# Designing a minibinder for a ubiquitin-like protease domain

Our target is a ubiquitin-like protease family profile domain-containing protein from Acereae.

Target sequence: MIKKILFPANVNGNHWVAVEVDLNERVIKVYDSKPDAYNVDQILKWATCLRKMVSSLLVHVMLDTYTDPSSFTVERPKEGVPCQENQSDCGVFTLKFLEYLWARKEFDFD

Starting minibinder: QIEIFVTDDSVLAVRPPAPGSELPFVLIVRFDDPNLSTAEKRARAEALLRKAEELTEEYFLNQ

Predicted complex (target, then binder):
């Protein structure tokens, strides 16, 4: 019934990213405007908590008794993803990511 | 104080930032069931929003 869930998330309390969960494909995409803040291995480690949270949401909403958190793959796409040029813009970029994803538009901002 | 925007297949729910929070909490839900009423979509998005905030506190802030 639910196809996708999108929301902002804060990595370790200091870095905002936009999260897109595709429940049909079982893929979590992390849209990150400053990919040098955390490397991909650090994002994947943080995403262990994200997978568990998503699994808990699905049980609550889908009346599914269990969805294995490991059934989700986590990606941080690079192509077509704008990057911030200063240290403080990750929140603004995160909201822009969500705005554009809501509108089903390709990212065209900087 | 939740603002909710409903379309045929989606809901956008926005809550203003709580005191001490940097960003509004935003939830987008896309449904693949075209038979859901506007009220059903709104109710599910509101429930998801409350649960997501609760789990965020439990999984990320409660260490």
């Amino acid at each position: 019934m639910i196809k996708k869930i999108l929301f902002p998330a804060n990595v370790n309390g200091n870095h905002w990213v936009a999260v897109e969960v595709d429940l049909n494909e079982r893929v979590i995409k992390v849209y990150d405007s400053k990919p040098d803040a955390y490397n991909v291995d650090q994002i994947l480690k943080w995403a262990t908590c994200l997978r568990k949270m998503v699994s808990s949401l699905l049980v609550h909403v889908m009346l599914d008794t269990y969805t294995d958190p490991s059934s989700f793959t986590v990606e941080r796409p690079k192509e077509g993803v704008p990057c911030q040029e200063n240290q403080s813009d990750c929140g603004v970029f995160t909201l822009k990511f969500l705005e554009y994803l809501w509108a089903r538009k390709e990212f065209d901002f900087d | 104080q939740i603002e909710i925007f409903v379309t045929d297949d989606s809901v956008l729910a926005v809550r203003p930032p709580a005191p001490g929070s940097e960003l509004p909490f935003v939830l987008i839900v896309r449904f693949d069931d075209p038979n859901l009423s506007t009220a059903e979509k709104r109710a599910r998005a509101e429930a998801l929003l409350r649960k997501a905030e609760e789990l965020t506190e439990e999984y990320f802030l409660n260490q």

Every structure and outcome here is computed, so the verdicts rest on predicted interfaces rather than measured affinities.

## L27I + F60Y

We begin with L27I + F60Y, which ranks lower than the starting design. The binder's helical Phe60 nestles among the target's Trp46, Cys49, Leu50 and Met53, whereas tyrosine finds no steady partner. Its hydroxyl may suit this greasy patch poorly. Strand position 27 only grazes the target with either side chain.

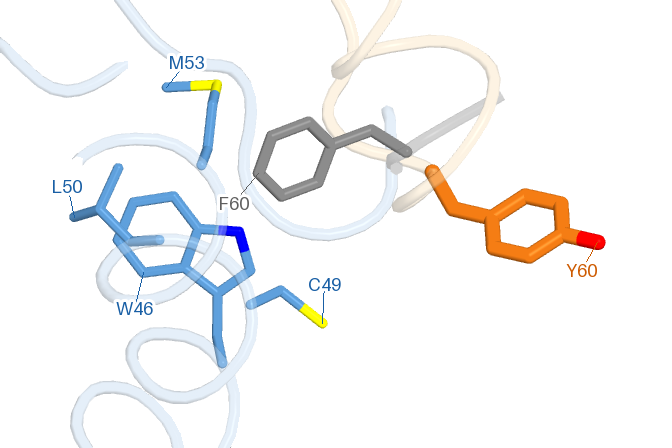
F60Y beside target Trp46, Cys49, Leu50 and Met53, with the old side chain gray, the new one orange and target residues blue. Dashes in these pictures mark polar contacts in a single prediction; the discussion ignores those that don't recur across predictions.

## L48A + T56V + Y59Q

With L48A + T56V + Y59Q, the modelled interface deteriorates. All three lie in the binder's helix. Alanine gives up most of Leu48's contact with target Ile2, Leu57 and Val61. Gln59 reaches target Cys49 but loses the tyrosine's contact with Lys52 and hydrogen bond to Ser56. Position 56 just brushes target Met53 either way.

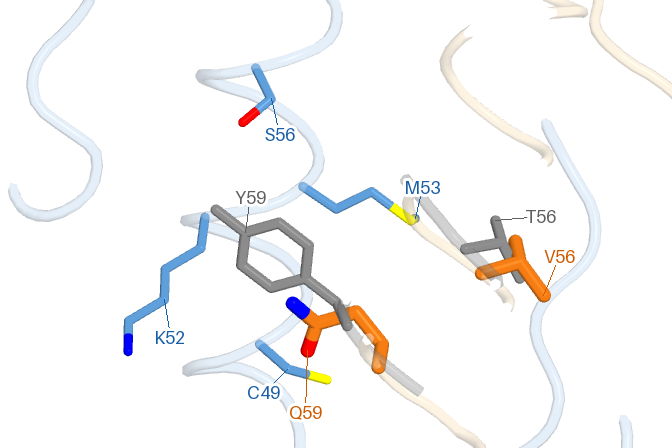
Y59Q and T56V with target Cys49, Lys52, Met53 and Ser56.

## F31M + R44Y + L48Y

Next, F31M + R44Y + L48Y is predicted to bind more weakly. Met31 still meets target Ile2, Tyr48 trades Ile2 for Ile5, and position 44 stays peripheral. Elsewhere, the binder's Thr7 loses target Trp102 and its Ile28 loses Leu98, so the cost may be indirect.

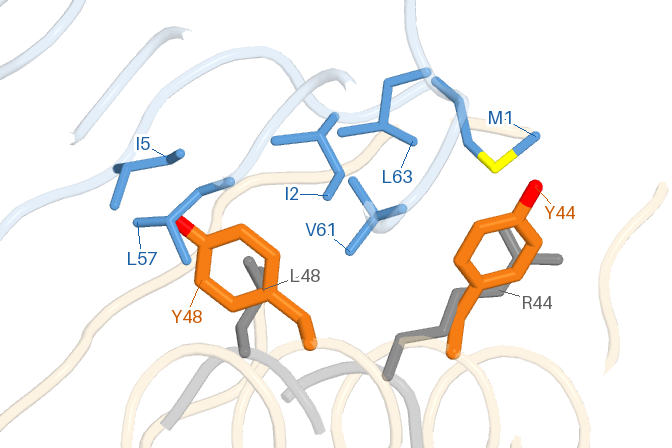
L48Y and R44Y with target Met1, Ile2, Ile5, Leu57 and Val61.

## S10H + L23I + Y59Q

The variant S10H + L23I + Y59Q ranks far lower, and cannot be placed reliably on the target. In the current lead, Ser10 rests against target Trp102, loop residue Leu23 against Trp16, Gly91 and Leu95, and Tyr59 bonds to Ser56. Three separate sites change, so we cannot assign blame.

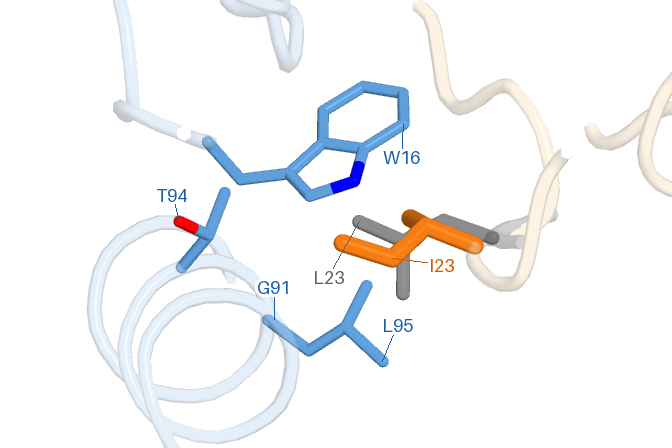
L23I with target Trp16, Gly91, Thr94 and Leu95.

## L23V + I28P

Predicted affinity is far lower for L23V + I28P, with no trustworthy binding mode. The binder's Ile28 pairs backbone to backbone with target Leu6, while its side chain meets Leu6, Leu98 and Trp102. Proline lacks an amide hydrogen and fits strands poorly, making it a likely culprit, though valine also shortens position 23.

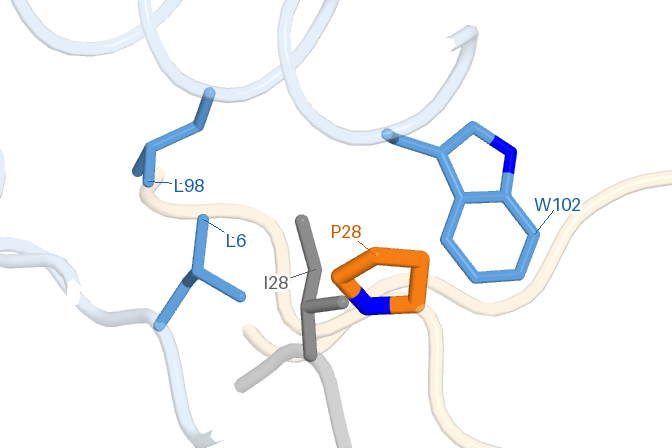
I28P laid onto the earlier design's pose, with target Leu6, Leu98 and Trp102.

## L12F + P24N + L55R

L12F + P24N + L55R also ranks far lower, its placement uncertain. The binder's Leu12 had touched target Trp102, its Pro24 had touched Leu95, and its Leu55 lay against Met53, Ser56 and Leu57. Putting asparagine and a charged arginine on largely nonpolar surfaces is plausibly costly.

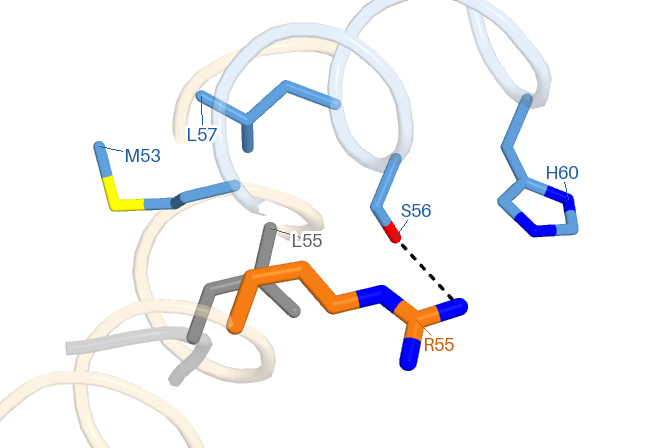
L55R with target Met53, Ser56, Leu57 and His60.

## L12K + S21L + L48A

With L12K + S21L + L48A, the modelled interface improves, and this variant becomes the current lead. Lys12 keeps the contact with target Trp102, as lysine's long hydrocarbon stem allows, and loop position 21 has no steady partner before or after.

Ala48 again loses most of leucine's contacts. However, the binder's Ala52 now meets target Leu57, and its Phe60 reaches Ala9 and Asn10. Perhaps the helix settles differently, but no single mutation can take the credit.

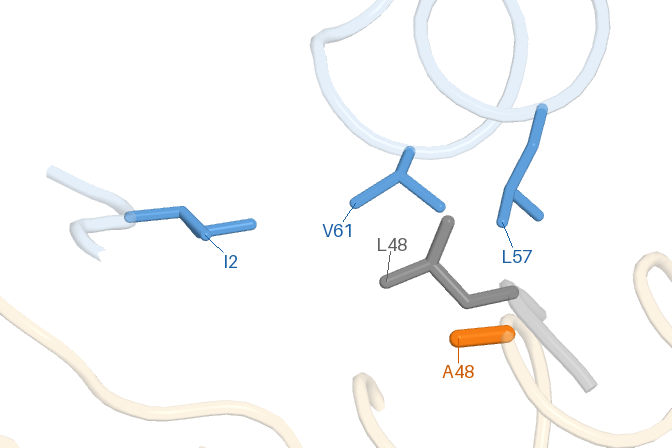
L48A with target Ile2, Leu57 and Val61.

## L23I + R30E

L23I + R30E leaves the ranking about the same, so we keep the current lead. The binder's Arg30 sits near target Arg104, a like charge. Glutamate makes a salt bridge there and keeps the backbone pairing with target Lys3 and Lys4, but loses arginine's hydrogen bond to the Trp102 backbone. Ile23 adds target Pro8 and Leu95. Gains and losses may cancel.

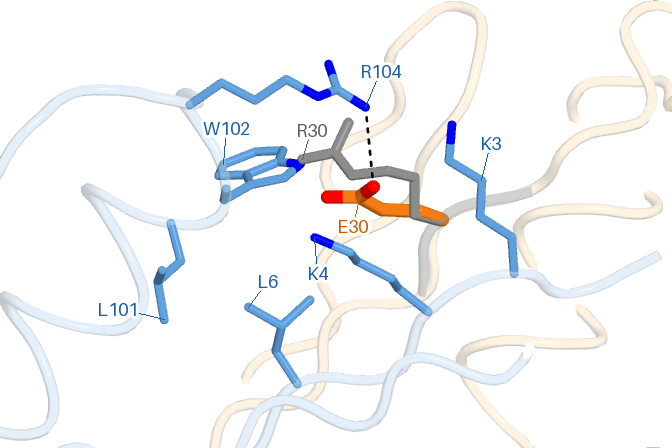
R30E with target Lys3, Lys4, Trp102 and Arg104.

## R30E + Y59H

The pair R30E + Y59H is predicted to bind much more weakly. Glu30 makes the same trade. Tyr59 had covered target Cys49, Lys52 and Met53 and bonded to Ser56, while the smaller histidine only skims Cys49 and Lys52. That loosening of the helix may contribute.

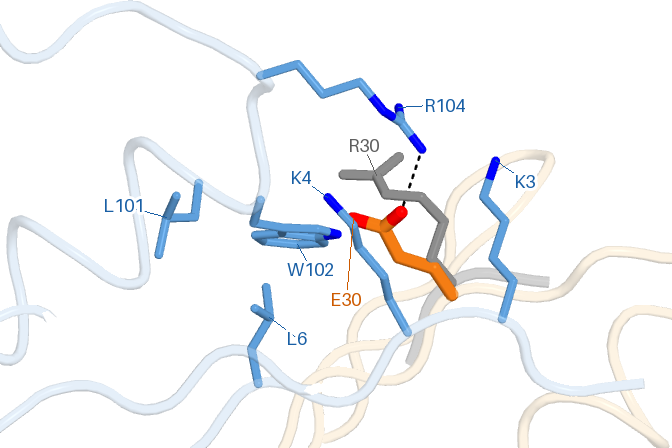
R30E with target Lys3, Lys4, Trp102 and Arg104.

## R30E + K41R

R30E + K41R ranks far lower. Helix position 41 has no lasting target contact with either residue. Glu30 again gains the salt bridge and loses the bond to target Trp102, and the binder's Phe60 slips off Asn10. These contacts do not explain so large a drop.

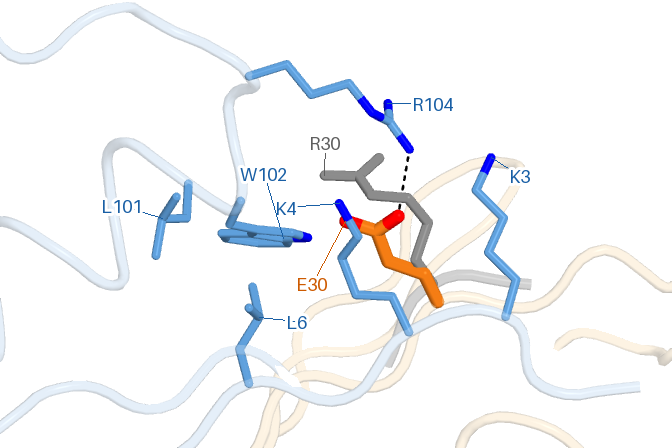
R30E with target Lys3, Lys4, Trp102 and Arg104.

## R30S + F31I

For R30S + F31I, the modelled interface deteriorates sharply, and the binder adopts a different pose. Ser30 retains none of arginine's contacts, and position 31 moves from target Ile2 to Val92, Leu95 and Lys96. The original side chains probably help hold this strand in place.

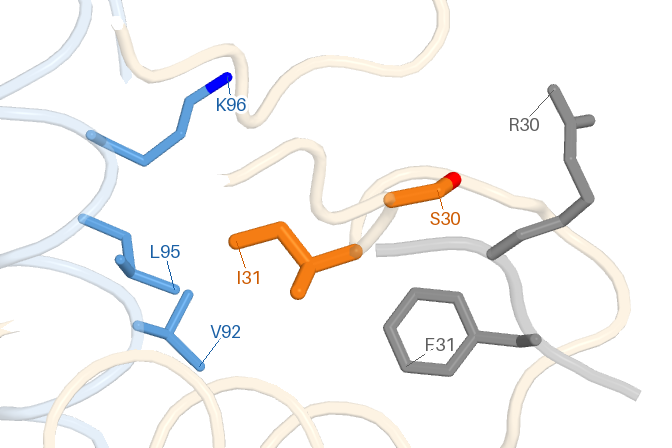
R30S and F31I, with the old binder laid onto the new pose, beside target Val92, Leu95 and Lys96.

## K51L + L55W + F60L

Predicted affinity falls steeply with K51L + L55W + F60L, and no dependable pose emerges. Along the binder's helix, Lys51 had met target Leu57 and His60. Tryptophan may crowd Leu55's site beside target Met53 and Leu57, while leucine may underfill the broad pocket that holds Phe60.

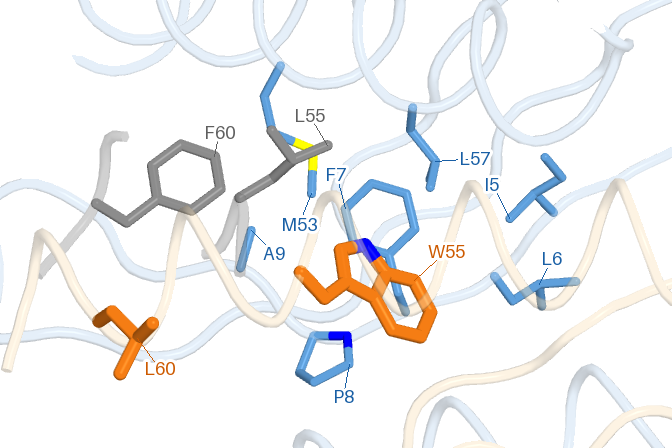
F60L and L55W laid onto the earlier design's pose, with target Phe7, Pro8, Ala9, Met53 and Leu57.

## D9Y + I28L

The variant D9Y + I28L ranks far lower, with no credible placement. Tyrosine cannot replace the salt bridge from the binder's Asp9 to target Arg104. Leucine remains hydrophobic but lacks Ile28's strand-favoring beta branch, which may matter against target Leu6, Leu98 and Trp102.

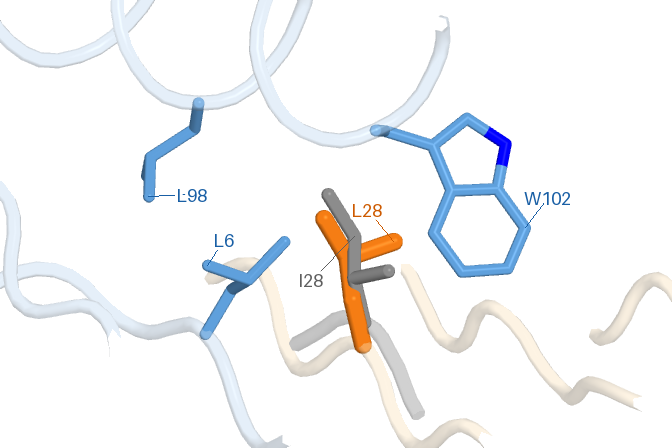
I28L with target Leu6, Leu98 and Trp102.

## L27V + T56V

L27V + T56V is predicted to bind more tightly and becomes the current lead. Both positions keep their partners, target Ile5 for 27 and Trp16 for 56, and the binder's Phe60 gains a backbone hydrogen bond to target Gly13.

Valine suits a strand, and at 56 it replaces a hydroxyl with a methyl beside an aromatic ring. Either could help. T56V appeared earlier in a lower-ranked variant, but with other mutations and without that Trp16 contact.

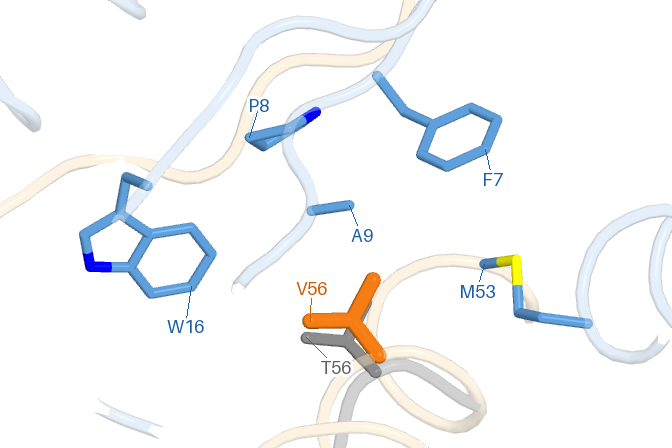
T56V with target Phe7, Pro8, Ala9, Trp16 and Met53.

## L23I + R30E + F60I

With L23I + R30E + F60I, predicted affinity is much lower. Ile23 adds target Pro8 and Trp16, and Glu30 trades bonds to the Leu101 and Trp102 backbone for its salt bridge. Ile60 keeps only target Asn10 and Met53, losing the rest of the pocket and the Gly13 bond. That looks costly, though this variant does not isolate it.

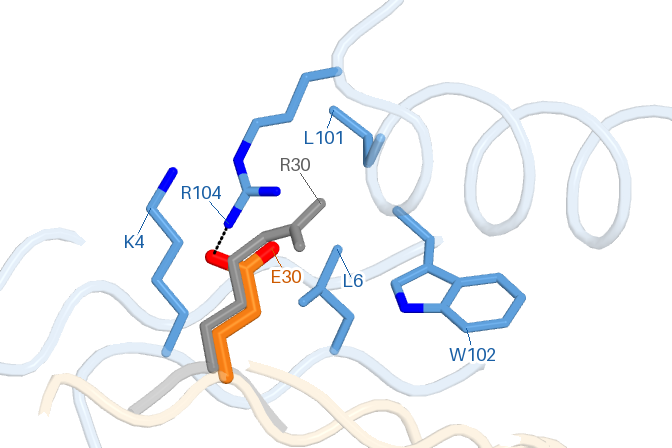
R30E with target Lys4, Leu101, Trp102 and Arg104.

## F31V + L55Y

F31V + L55Y ranks far lower and yields no convincing complex. Valine may fall short of target Ile2, which Phe31 had reached, and tyrosine may be too bulky for Leu55's place against target Met53, Ser56 and Leu57.

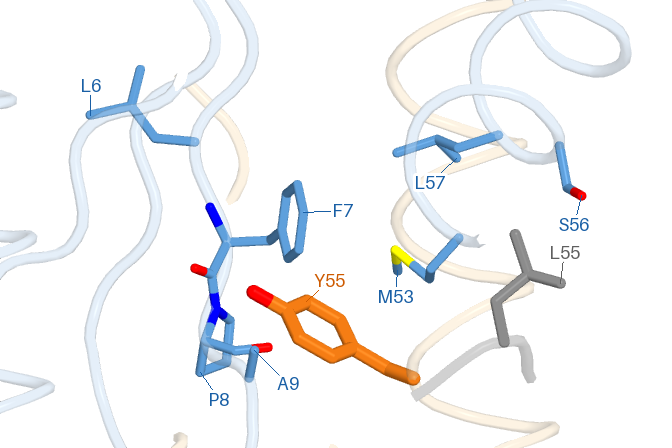
L55Y laid onto the earlier design's pose, with target Phe7, Met53, Ser56 and Leu57.

## L23I + R30E

On the current lead, L23I + R30E is predicted to bind far more weakly, although it was neutral earlier. Ile23 swaps target Leu95 for Trp16. Glu30 bridges to target Arg104, but the binder's Asp9 loses its own bridge there, and its Thr7 and Ser10 leave Trp102. The acids may compete in this design. Notice that the same mutations can fare differently on a different background.

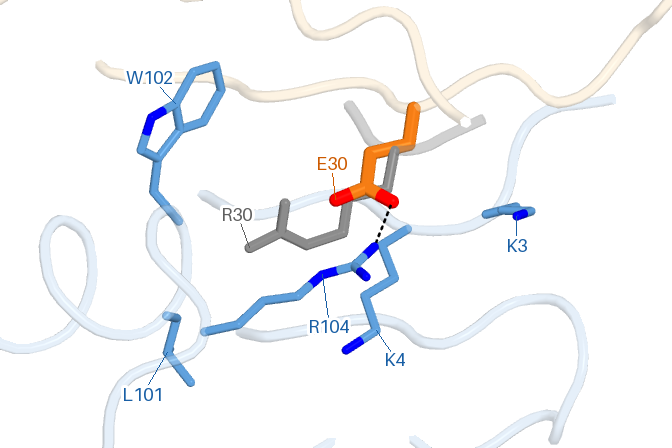
R30E with target Lys3, Lys4, Leu101, Trp102 and Arg104.

## Y59H + L61R

Y59H + L61R ranks lower. His59 touches target Cys49 and Met53 but loses Lys52 and the Ser56 hydrogen bond. Arg61 abandons leucine's contacts with target Asn10 and Trp16. Between them, Phe60 loses target Gly13, Trp46 and Cys49, suggesting that its neighbors help seat it.

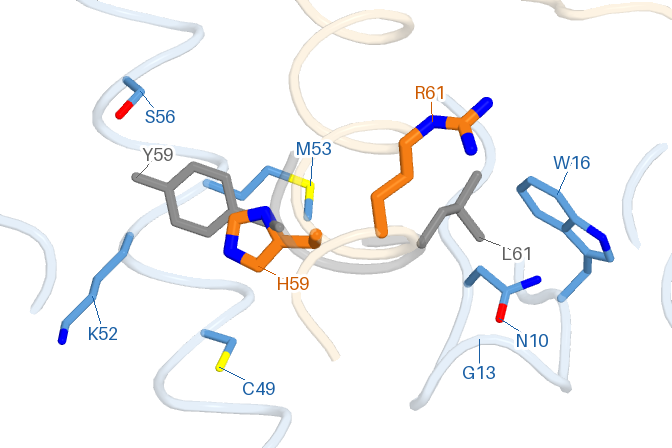
Y59H and L61R with target Asn10, Trp16, Cys49, Lys52, Met53 and Ser56.

## What this target wants

The best design carries L12K + S21L + L48A and L27V + T56V. It ranks far higher than the start, with a confidently predicted interface.

Final sequence: QIEIFVTDDSVKAVRPPAPGLELPFVVIVRFDDPNLSTAEKRARAEAALRKAEELVEEYFLNQ

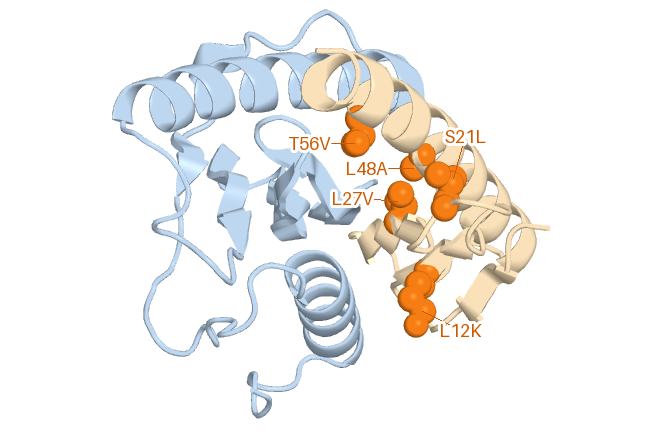
The whole final complex, with the target pale blue, the binder pale orange and side chains that differ from the start as orange spheres.

The predictions favor a binder strand whose Ile28, Arg30 and Asp32 pair with the backbone of the target's first residues. They favor beta-branched hydrophobics at 27 and 28, and Phe31 against target Ile2. Beside the strand, binder Thr7, Ser10 and Lys12 cover target Trp102, Asp9 bridges to Arg104, and Leu23 and Pro24 cover Leu95. Arginine remains preferred at 30 despite the nearby like charge, since glutamate's salt bridge never comes with a higher rank.

On the binder's helix, the predictions favor phenylalanine at 60, filling the pocket around target Trp46, Leu50 and Met53. It is supported by Tyr59 bonding to target Ser56, medium-sized Leu55 against Leu57, and nonpolar Val56 and Leu61 against Trp16. Alanine suffices at 48.

They disfavor proline in the pairing strand, bulky or charged residues at 55, and replacing the rings at 31, 59 or 60. Because the mutations always come in groups, each of these preferences is an inference.